The target was intracellular protease 1, an archaeal protein, of which the sequence used here may be a single domain.

Target sequence: MAKALFVISPGMFRDEELFHTKEELEDAGIETHIASLRKGEFMGRLGGRAVADISVSEAIAANYDVVIFVGGPGVTQHGLPENPAVLKLAKDANSKCKVLAAICAGPKILAAAGVVKGKKVTVFPDEGYIALIKKMGGNYTASHLEVDNKLVTADGPEAAHDFGRKIAELLS

Its binding site was formed from helices and loops, and faced a helical minibinder of 76 residues.

Starting binder sequence: MTREERKEVFYRAVDELKARLKALKRRRPGSEGVYELFMELYRLDNMAVELIEEGGTEEEKREFRRRVEETLALAQ

The predicted pose of the binder on its target:
């Protein structure tokens, strides 16, 4: 059974990006787990509740087939792209997981971790986010969903179902 | 950008998106047009969240929330 680790900000994650992606993976028989900067129950931007029973500092990328960085305003508000444990997890997932994935603001984390060089990447179409992708060597494509080998990125909540389905496809 | 500059950008974005939504009442967008509309609404909401988190008076925070809600109502 494939295993997936979602990484969410400790509050203000984008509800659709977690819950719709999670739904698609679970419908495909993939076991799902949630990590954040700390363990606890956190509320998304729209009030959805999620329990992170793993901290990113405890997470071991090799135990998962995919690590998925969820977006939302909390990514920037809680400093995920500047957090050493988050960046280490992204780097480890890039080398050790079958799939590495990020949606909306999530690709900022991948860019900050240095794992987008030479790869096709999309992101929420914010000028600053796009600039960071390009600065770190990523090839921004403006797609709603983008796949480059094992790297899956998507631009926001409206892509969450397609994002989850693509991840499940790559794990099958 | 400074906070004042970001407030100006937010209010301009509200006006622009309201105008787009009113224009759409005369013409139906395709599926890509609907997608783009949702992305702009998410952008507007994110701007408001950031401005509210930075502080300001309760009246200012209420105004940011109100402007987002008004814009969303035009999208229905």
């Amino acid at each position: 059974m494939a295993k997936a680790l979602f990484v969410i900000s400790p509050g203000m994650f984008r509800d659709e990006e977690l819950f719709h992606t999670k739904e698609e993976l679970e419908d495909a028989g993939i076991e799902t787990h949630i990590a954040s900067l700390r363990k606890g129950e956190f509320m998304g931007r729209l009030g959805g509740r999620a329990v992170a029973d793993i901290s990113v500092s405890e997470a071991i990328a090799a135990n998962y087939d995919v690590v998925i960085f969820v977006g939302g305003p909390g990514v920037t508000q809680h400093g995920l792209p500047e957090n050493p444990a988050v960046l280490k997890l992204a780097k480890d997932a890039n080398s050790k997981c079958k799939v590495l994935a990020a949606i909306c603001a999530g690709p900022k984390i991948l860019a900050a971790a240095g794992v987008v060089k030479g790869k096709k990447v999309t992101v929420f179409p914010d000028e600053g986010y796009i600039a960071l992708i390009k600065k770190m060597g990523g090839n921004y494509t403006a797609s709603h969903l983008e796949v480059d080998n094992k790297l899956v990125t998507a631009d926001g909540p409206e892509a969450a179902h397609d994002f989850g389905r693509k991840i499940a496809e790559l794990l099958s | 950008m400074t906070r004042e500059e970001r407030k100006e950008v937010f209010y301009r974005a509200v006006d622009e998106l309201k105008a787009r939504l009113k224009a759409l009442k005369r013409r139906r967008p395709g599926s890509e047009g609907v997608y783009e509309l949702f992305m702009e609404l998410y952008r507007l909401d994110n701007m408001a969240v950031e401005l509210i988190e930075e502080g300001g008076t309760e009246e200012e925070k209420r105004e940011f929330r109100r402007r987002v809600e008004e814009t969303l109502a035009l999208a229905q």

The target's helices supplied E16, P73, Q77, Y129, P157, E158 and A159 to the site, and its loops supplied M12, R14, R45, L46, F124, P125, H144 and D155. The starting binder met this mixed charged and nonpolar surface with its second helix. Each variant was made from the running best, initially the starting design, and compared with it. All structures and all effects of mutation were computed predictions, not measurements.

## Variant 1: V49F

V49F was predicted to bind worse than the starting design. On the binder's second helix, V49 had rested against target M12, R45 and P73. With phenylalanine there, the binder could not be placed reliably on the target, perhaps because the ring was too large for a space that suited valine.

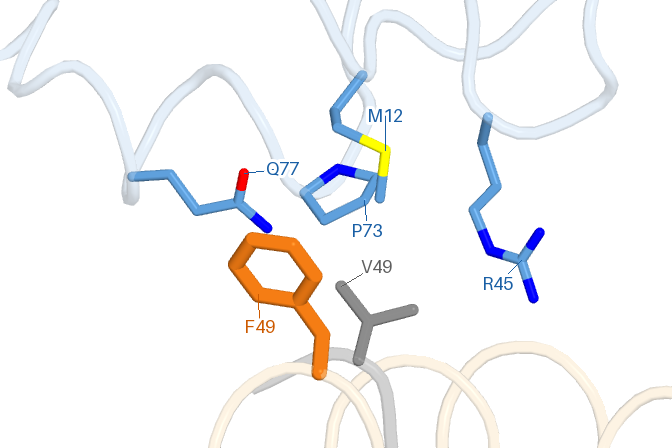
V49F is shown with the old side chain in gray, the new one in orange, and target M12, R45, P73 and Q77 in blue. These views use one predicted model apiece and draw its polar contacts as dashes; the text follows the consensus of the predictions, so the two can differ.

## Variant 2: F38L

F38L was computed to be highly favorable and became the running best. Leucine lay against target E158, as phenylalanine had, while binder E32 gained packing against target H144 and binder Y42 against target E158. The smaller hydrophobic side chain may have let its neighbors on the second helix settle closer to the target.

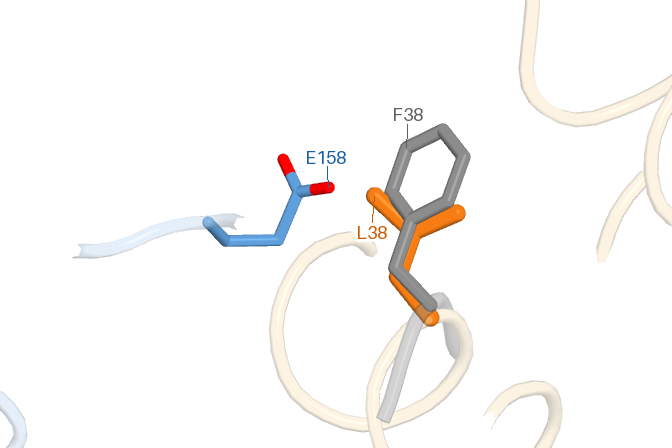
F38L is shown beside target E158.

## Variant 3: Y35R/V49D

The double mutant Y35R/V49D was a far poorer predicted binder. Binder Y35 had packed against target H144, D155 and E158 and hydrogen-bonded to D155, while V49 had covered target M12 and P73. No dependable model of the new complex emerged. Burying aspartate against nonpolar groups is generally costly, but this variant alone could not separate the mutations.

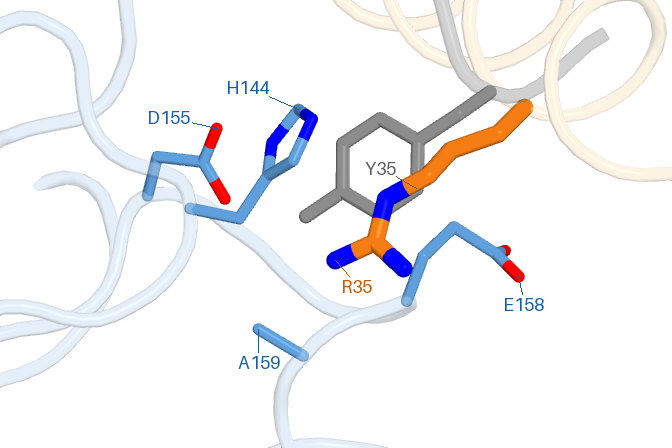
The Y35R mutation is shown with target H144, D155, E158 and A159.

## Variant 4: Y42R

Y42R was predicted to be strongly deleterious. The tyrosine, midway along the second helix, had fitted against target F124, P157 and E158 and formed a hydrogen bond with E158. Arginine could in principle pair with that glutamate, yet the binder's position became uncertain. The site probably needed a flat ring with a polar tip more than a positive charge.

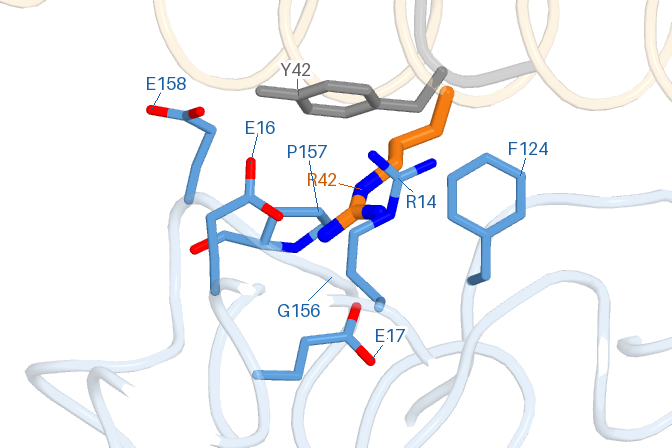
Y42R is overlaid on the earlier design's pose, among target residues including R14, E16, F124, P157 and E158.

## Variant 5: Y35R

On its own, Y35R was computed to be unfavorable. Arginine still lay against target H144 and E158, but lost the tyrosine's packing and hydrogen bond with target D155, a possible cause of the decline. Farther along the helix, packing against target R45 passed from binder V49 to binder D45. The penalty was milder than in variant 3, implying that V49D had added harm there.

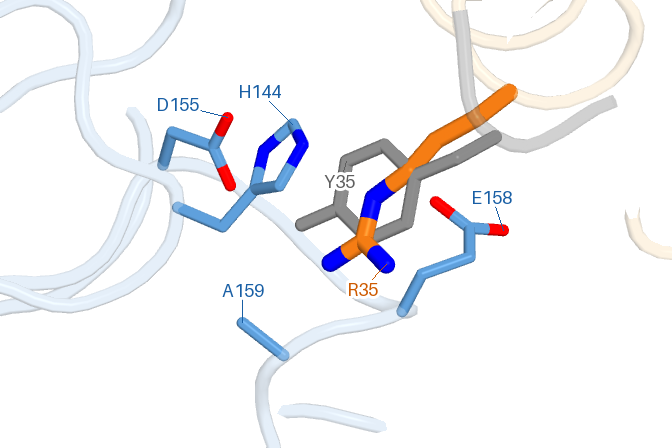
Y35R is shown near target H144, D155, E158 and A159.

## Variant 6: Y35W/V49N

Y35W/V49N was expected to be a much weaker binder. It enlarged the ring that had faced target H144, D155 and E158, and put a polar amide where valine had met target M12 and P73. Either crowding or the loss of nonpolar contact could have been responsible, but the modelled complex was too uncertain to tell.

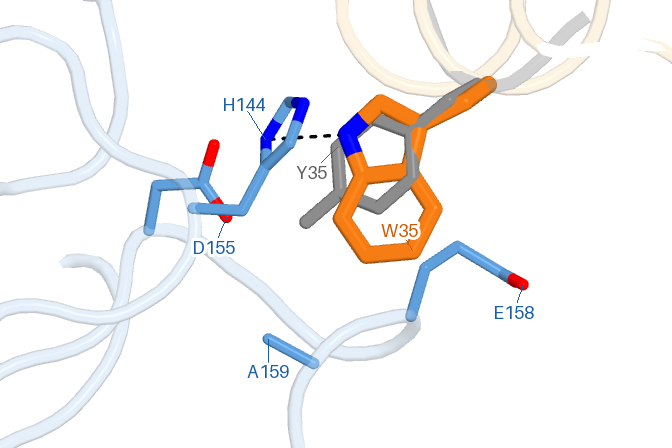
The Y35W mutation appears with target H144, D155, E158 and A159.

## Variant 7: E32N/E36L

With E32N/E36L, the design was predicted to bind far worse. Near the start of the second helix, binder E32 had packed against and hydrogen-bonded to target H144, which binder E36 only grazed. The variant had no well-defined placement. Disturbing the histidine contact or removing negative charge may have mattered, although neither mutation was tested alone.

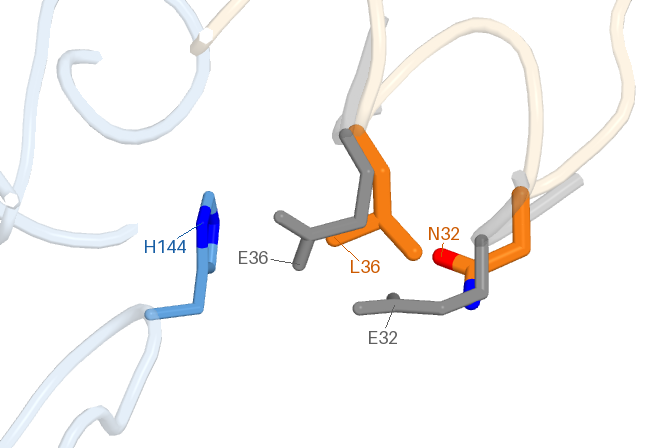
E32N and E36L are shown beside target H144.

## Variant 8: Y35S

Y35S was a better predicted binder and joined F38L in the running best. Serine only brushed target H144, giving up the tyrosine's contacts with target D155 and E158. Binder E32 and V49 also lost packing against target H144 and R45, respectively, and binder E53 lost a hydrogen bond to target Q77.

In exchange, the binder's first helix gained contacts: Y11 packed against target R45, D15 formed a salt bridge with that arginine, and K18 formed one with target E16. Removing the bulky ring may have allowed the binder to tilt, so that gains elsewhere outweighed the local losses.

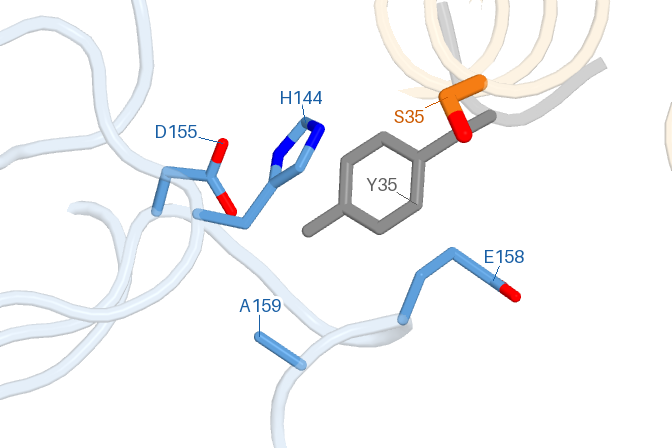
Y35S is shown with target H144, D155, E158 and A159.

## Variant 9: V49F

Repeated on the new running best, V49F was computed to be highly unfavorable. Valine had still touched target M12 and P73, and replacing it again left no reliable binding arrangement. The new first-helix contacts apparently did not make a large ring easier to accommodate.

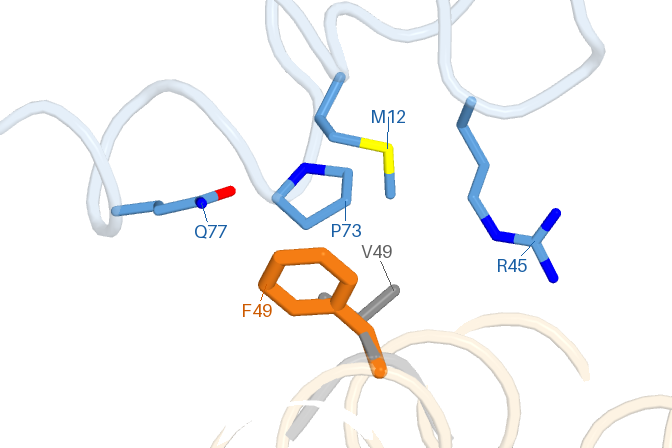
V49F is shown near target M12, R45, P73 and Q77.

## Variant 10: S35R/V49F

S35R/V49F was expected to be a weaker binder than the running best. R35 reached target H144 and E158, while F49 lay against target M12 and R45 instead of M12 and P73. Binder Y42 gained contact with target R14, but the interactions of binder Y11, D15 and K18 disappeared, plausibly explaining the decline. The penalty was smaller than for V49F alone, so R35 seemed to offset part of it.

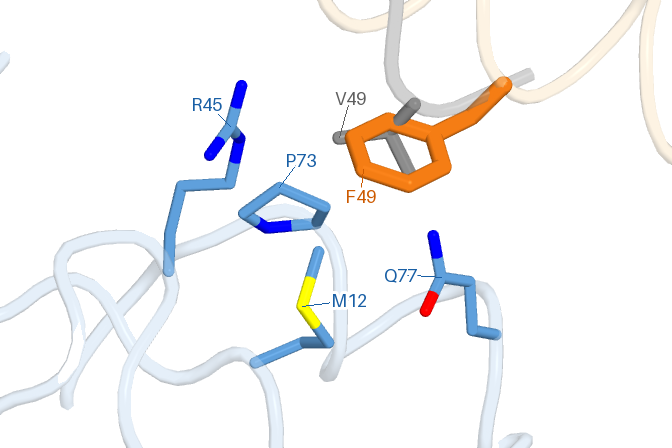
The V49F mutation of this pair is shown with target M12, R45, P73 and Q77.

## Variant 11: M39I

M39I was predicted to be about neutral and was not carried forward. Isoleucine preserved the methionine's packing against target F124 and P125 but did not reach target D155. Covering the nonpolar patch therefore appeared to be the main job of this second-helix position.

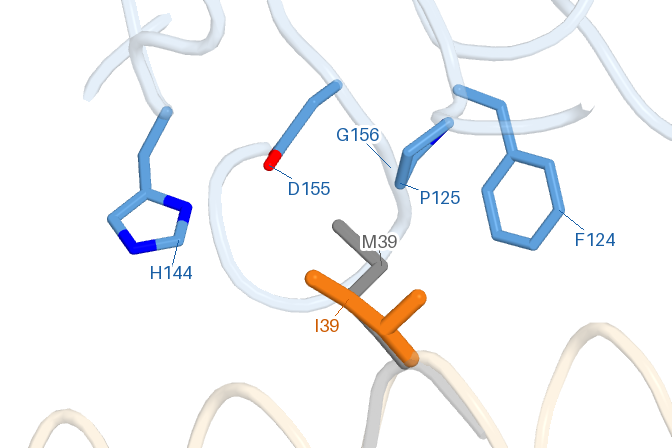
M39I is shown among target F124, P125, H144, D155 and G156.

## Variant 12: Y11R/R43V

A far poorer predicted binder resulted from Y11R/R43V. Binder Y11 had leaned on target R45, while binder R43 had lain against target F124 and hydrogen-bonded to the backbone of target P125. The new contacts could not be established. Arginine at position 11 might have repelled target R45, and valine's side chain could not donate a hydrogen bond, so both mutations were suspect.

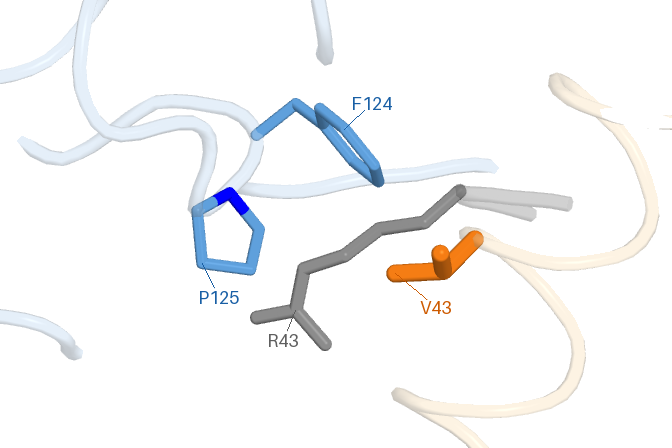
The R43V mutation is shown beside target F124 and P125.

## Variant 13: E32D

E32D was predicted to bind about as well as the running best, which was retained. In this background the glutamate made only glancing contact with target H144, and the shorter aspartate made no consistent contact with the target. There was apparently little to lose by shortening the side chain while preserving its charge.

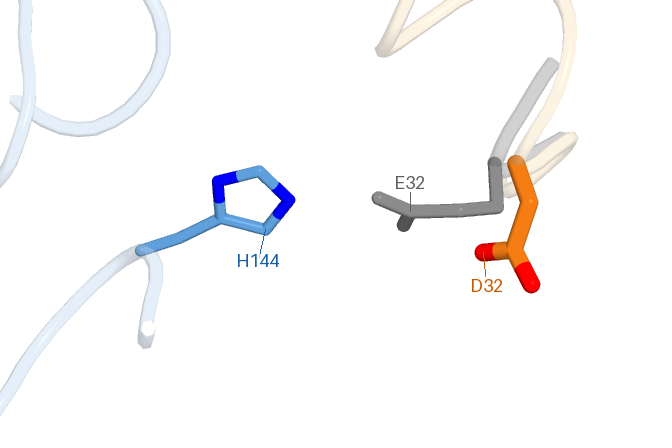
E32D is shown near target H144.

## Variant 14: N46W

N46W was computed to be roughly neutral and was not kept. The asparagine's hydrogen bond to target R14 gave way to tryptophan packing against target P73. The nonpolar contact may have compensated for the polar one, and position 46 seemed to have more room than position 49, a helical turn away.

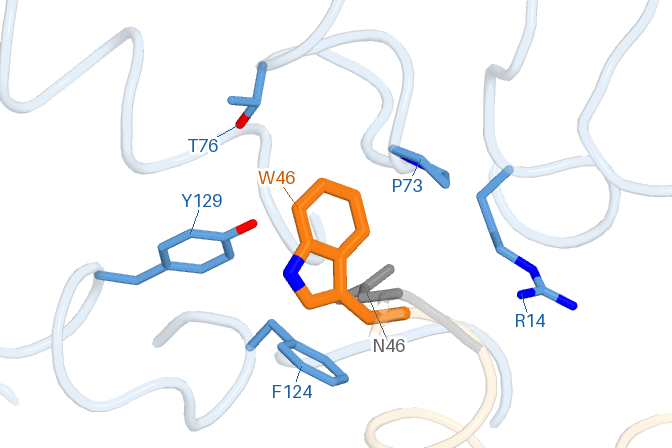
N46W is shown with target R14, P73, T76, F124 and Y129.

## Variant 15: R43I

The single mutation R43I was predicted to be strongly deleterious. Arginine had combined packing against target F124 with a hydrogen bond to the target's P125 backbone, and without it no trustworthy complex was obtained. Isoleucine offered hydrophobic surface but lacked the reach and the donor group, suggesting that these mattered. The same loss could have contributed in variant 12.

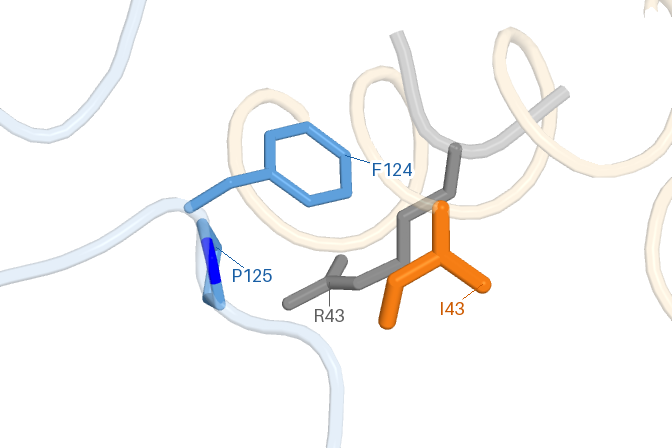
R43I is shown beside target F124 and P125.

## Variant 16: K25R

K25R was expected to give a much weaker binder. On the first helix, K25 had formed a salt bridge with target E158. Arginine preserved the charge, yet the binder's placement became unreliable. The contacts did not explain so large an effect, although the broader guanidinium group may have fitted poorly.

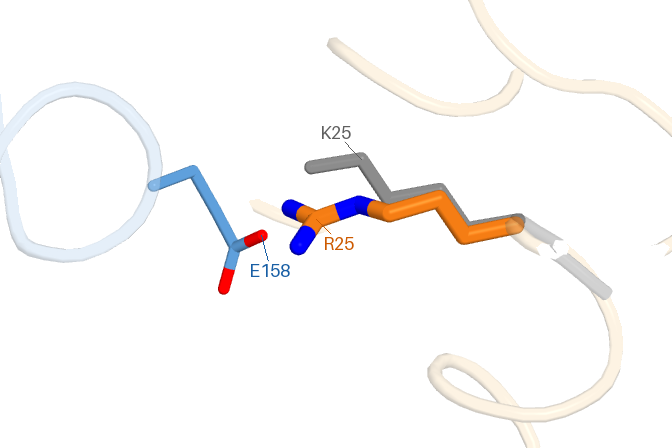
K25R is overlaid on the earlier design's pose beside target E158.

## Variant 17: S35R/R62E

S35R/R62E was predicted to be beneficial, and both mutations entered the running best. R35 packed against target H144 and E158, where serine had scarcely reached H144. Position 62, on the binder's third helix, made no persistent target contact as either arginine or glutamate.

The new packing was not a sufficient explanation. Variant 5 had also carried R35 and L38, differed from this design only at position 62, and had fallen below an earlier running best. R62E therefore appeared helpful, at least alongside R35. The contacts did not show why, though an effect on overall charge or helix stability was possible.

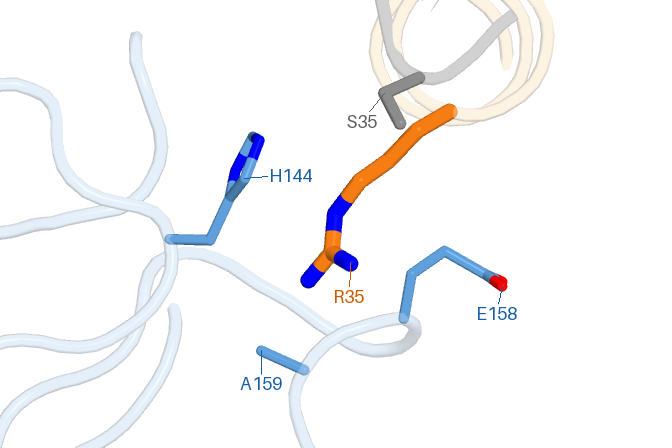
The S35R mutation is shown with target H144, E158 and A159.

## Variant 18: Y11R/R35K

Y11R/R35K was computed to be highly unfavorable and was discarded. It replaced both the tyrosine lying against target R45 and the arginine lying against target H144 and E158, leaving the binding arrangement unresolved. Both variants containing Y11R fared very poorly, consistent with repulsion from target R45, but that mutation was never isolated.

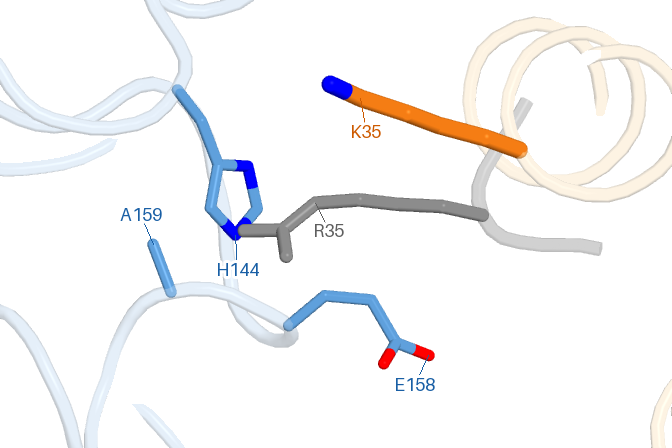
The R35K mutation is shown with target H144, E158 and A159.

## The final design

The best design overall was variant 17, which differed from the start by Y35R/F38L/R62E. It was predicted to bind far better than the starting design, and its interface was modelled with confidence.

Final binder sequence: MTREERKEVFYRAVDELKARLKALKRRRPGSEGVRELLMELYRLDNMAVELIEEGGTEEEKEEFRRRVEETLALAQ

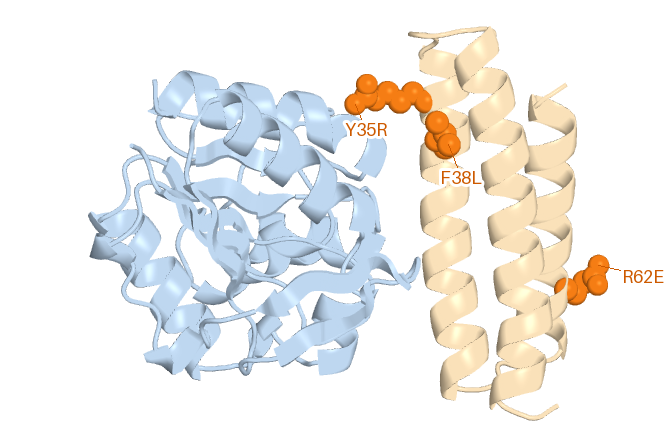
The final complex is shown with the target in pale blue, the binder in pale orange, and the side chains changed by Y35R/F38L/R62E as orange spheres.

## What the predictions favored

The predictions favored a second helix that covered the target's nonpolar patches while satisfying nearby polar groups. At its center, binder Y42 laid an aromatic ring against target F124 and P157 and, in the final design, hydrogen-bonded to target E16 and E158. Binder R43 supplied a long donor to the target's P125 backbone. Around them, moderately sized hydrophobic residues were preferred: leucine over phenylalanine at 38, methionine or isoleucine at 39, and valine at 49.

Complementary charges surrounded this center. Binder D15 paired with target R45, binder D45 with target R14 and R45, binder K18 with target E16, and binder K25 with target E158, while binder Y11 packed against target R45. Binder position 32 tolerated either acidic residue, and position 46 either asparagine or tryptophan. Position 35 depended on context, with serine favored over tyrosine and arginine giving the best design when accompanied by E62.

The predictions argued against phenylalanine or aspartate at binder position 49, arginine in place of Y42 or K25, and a short branched residue at 43. Less certainly, because these mutations came only in pairs, they also argued against a positive charge at 11 and against removing the acidic side chains at 32 and 36 together.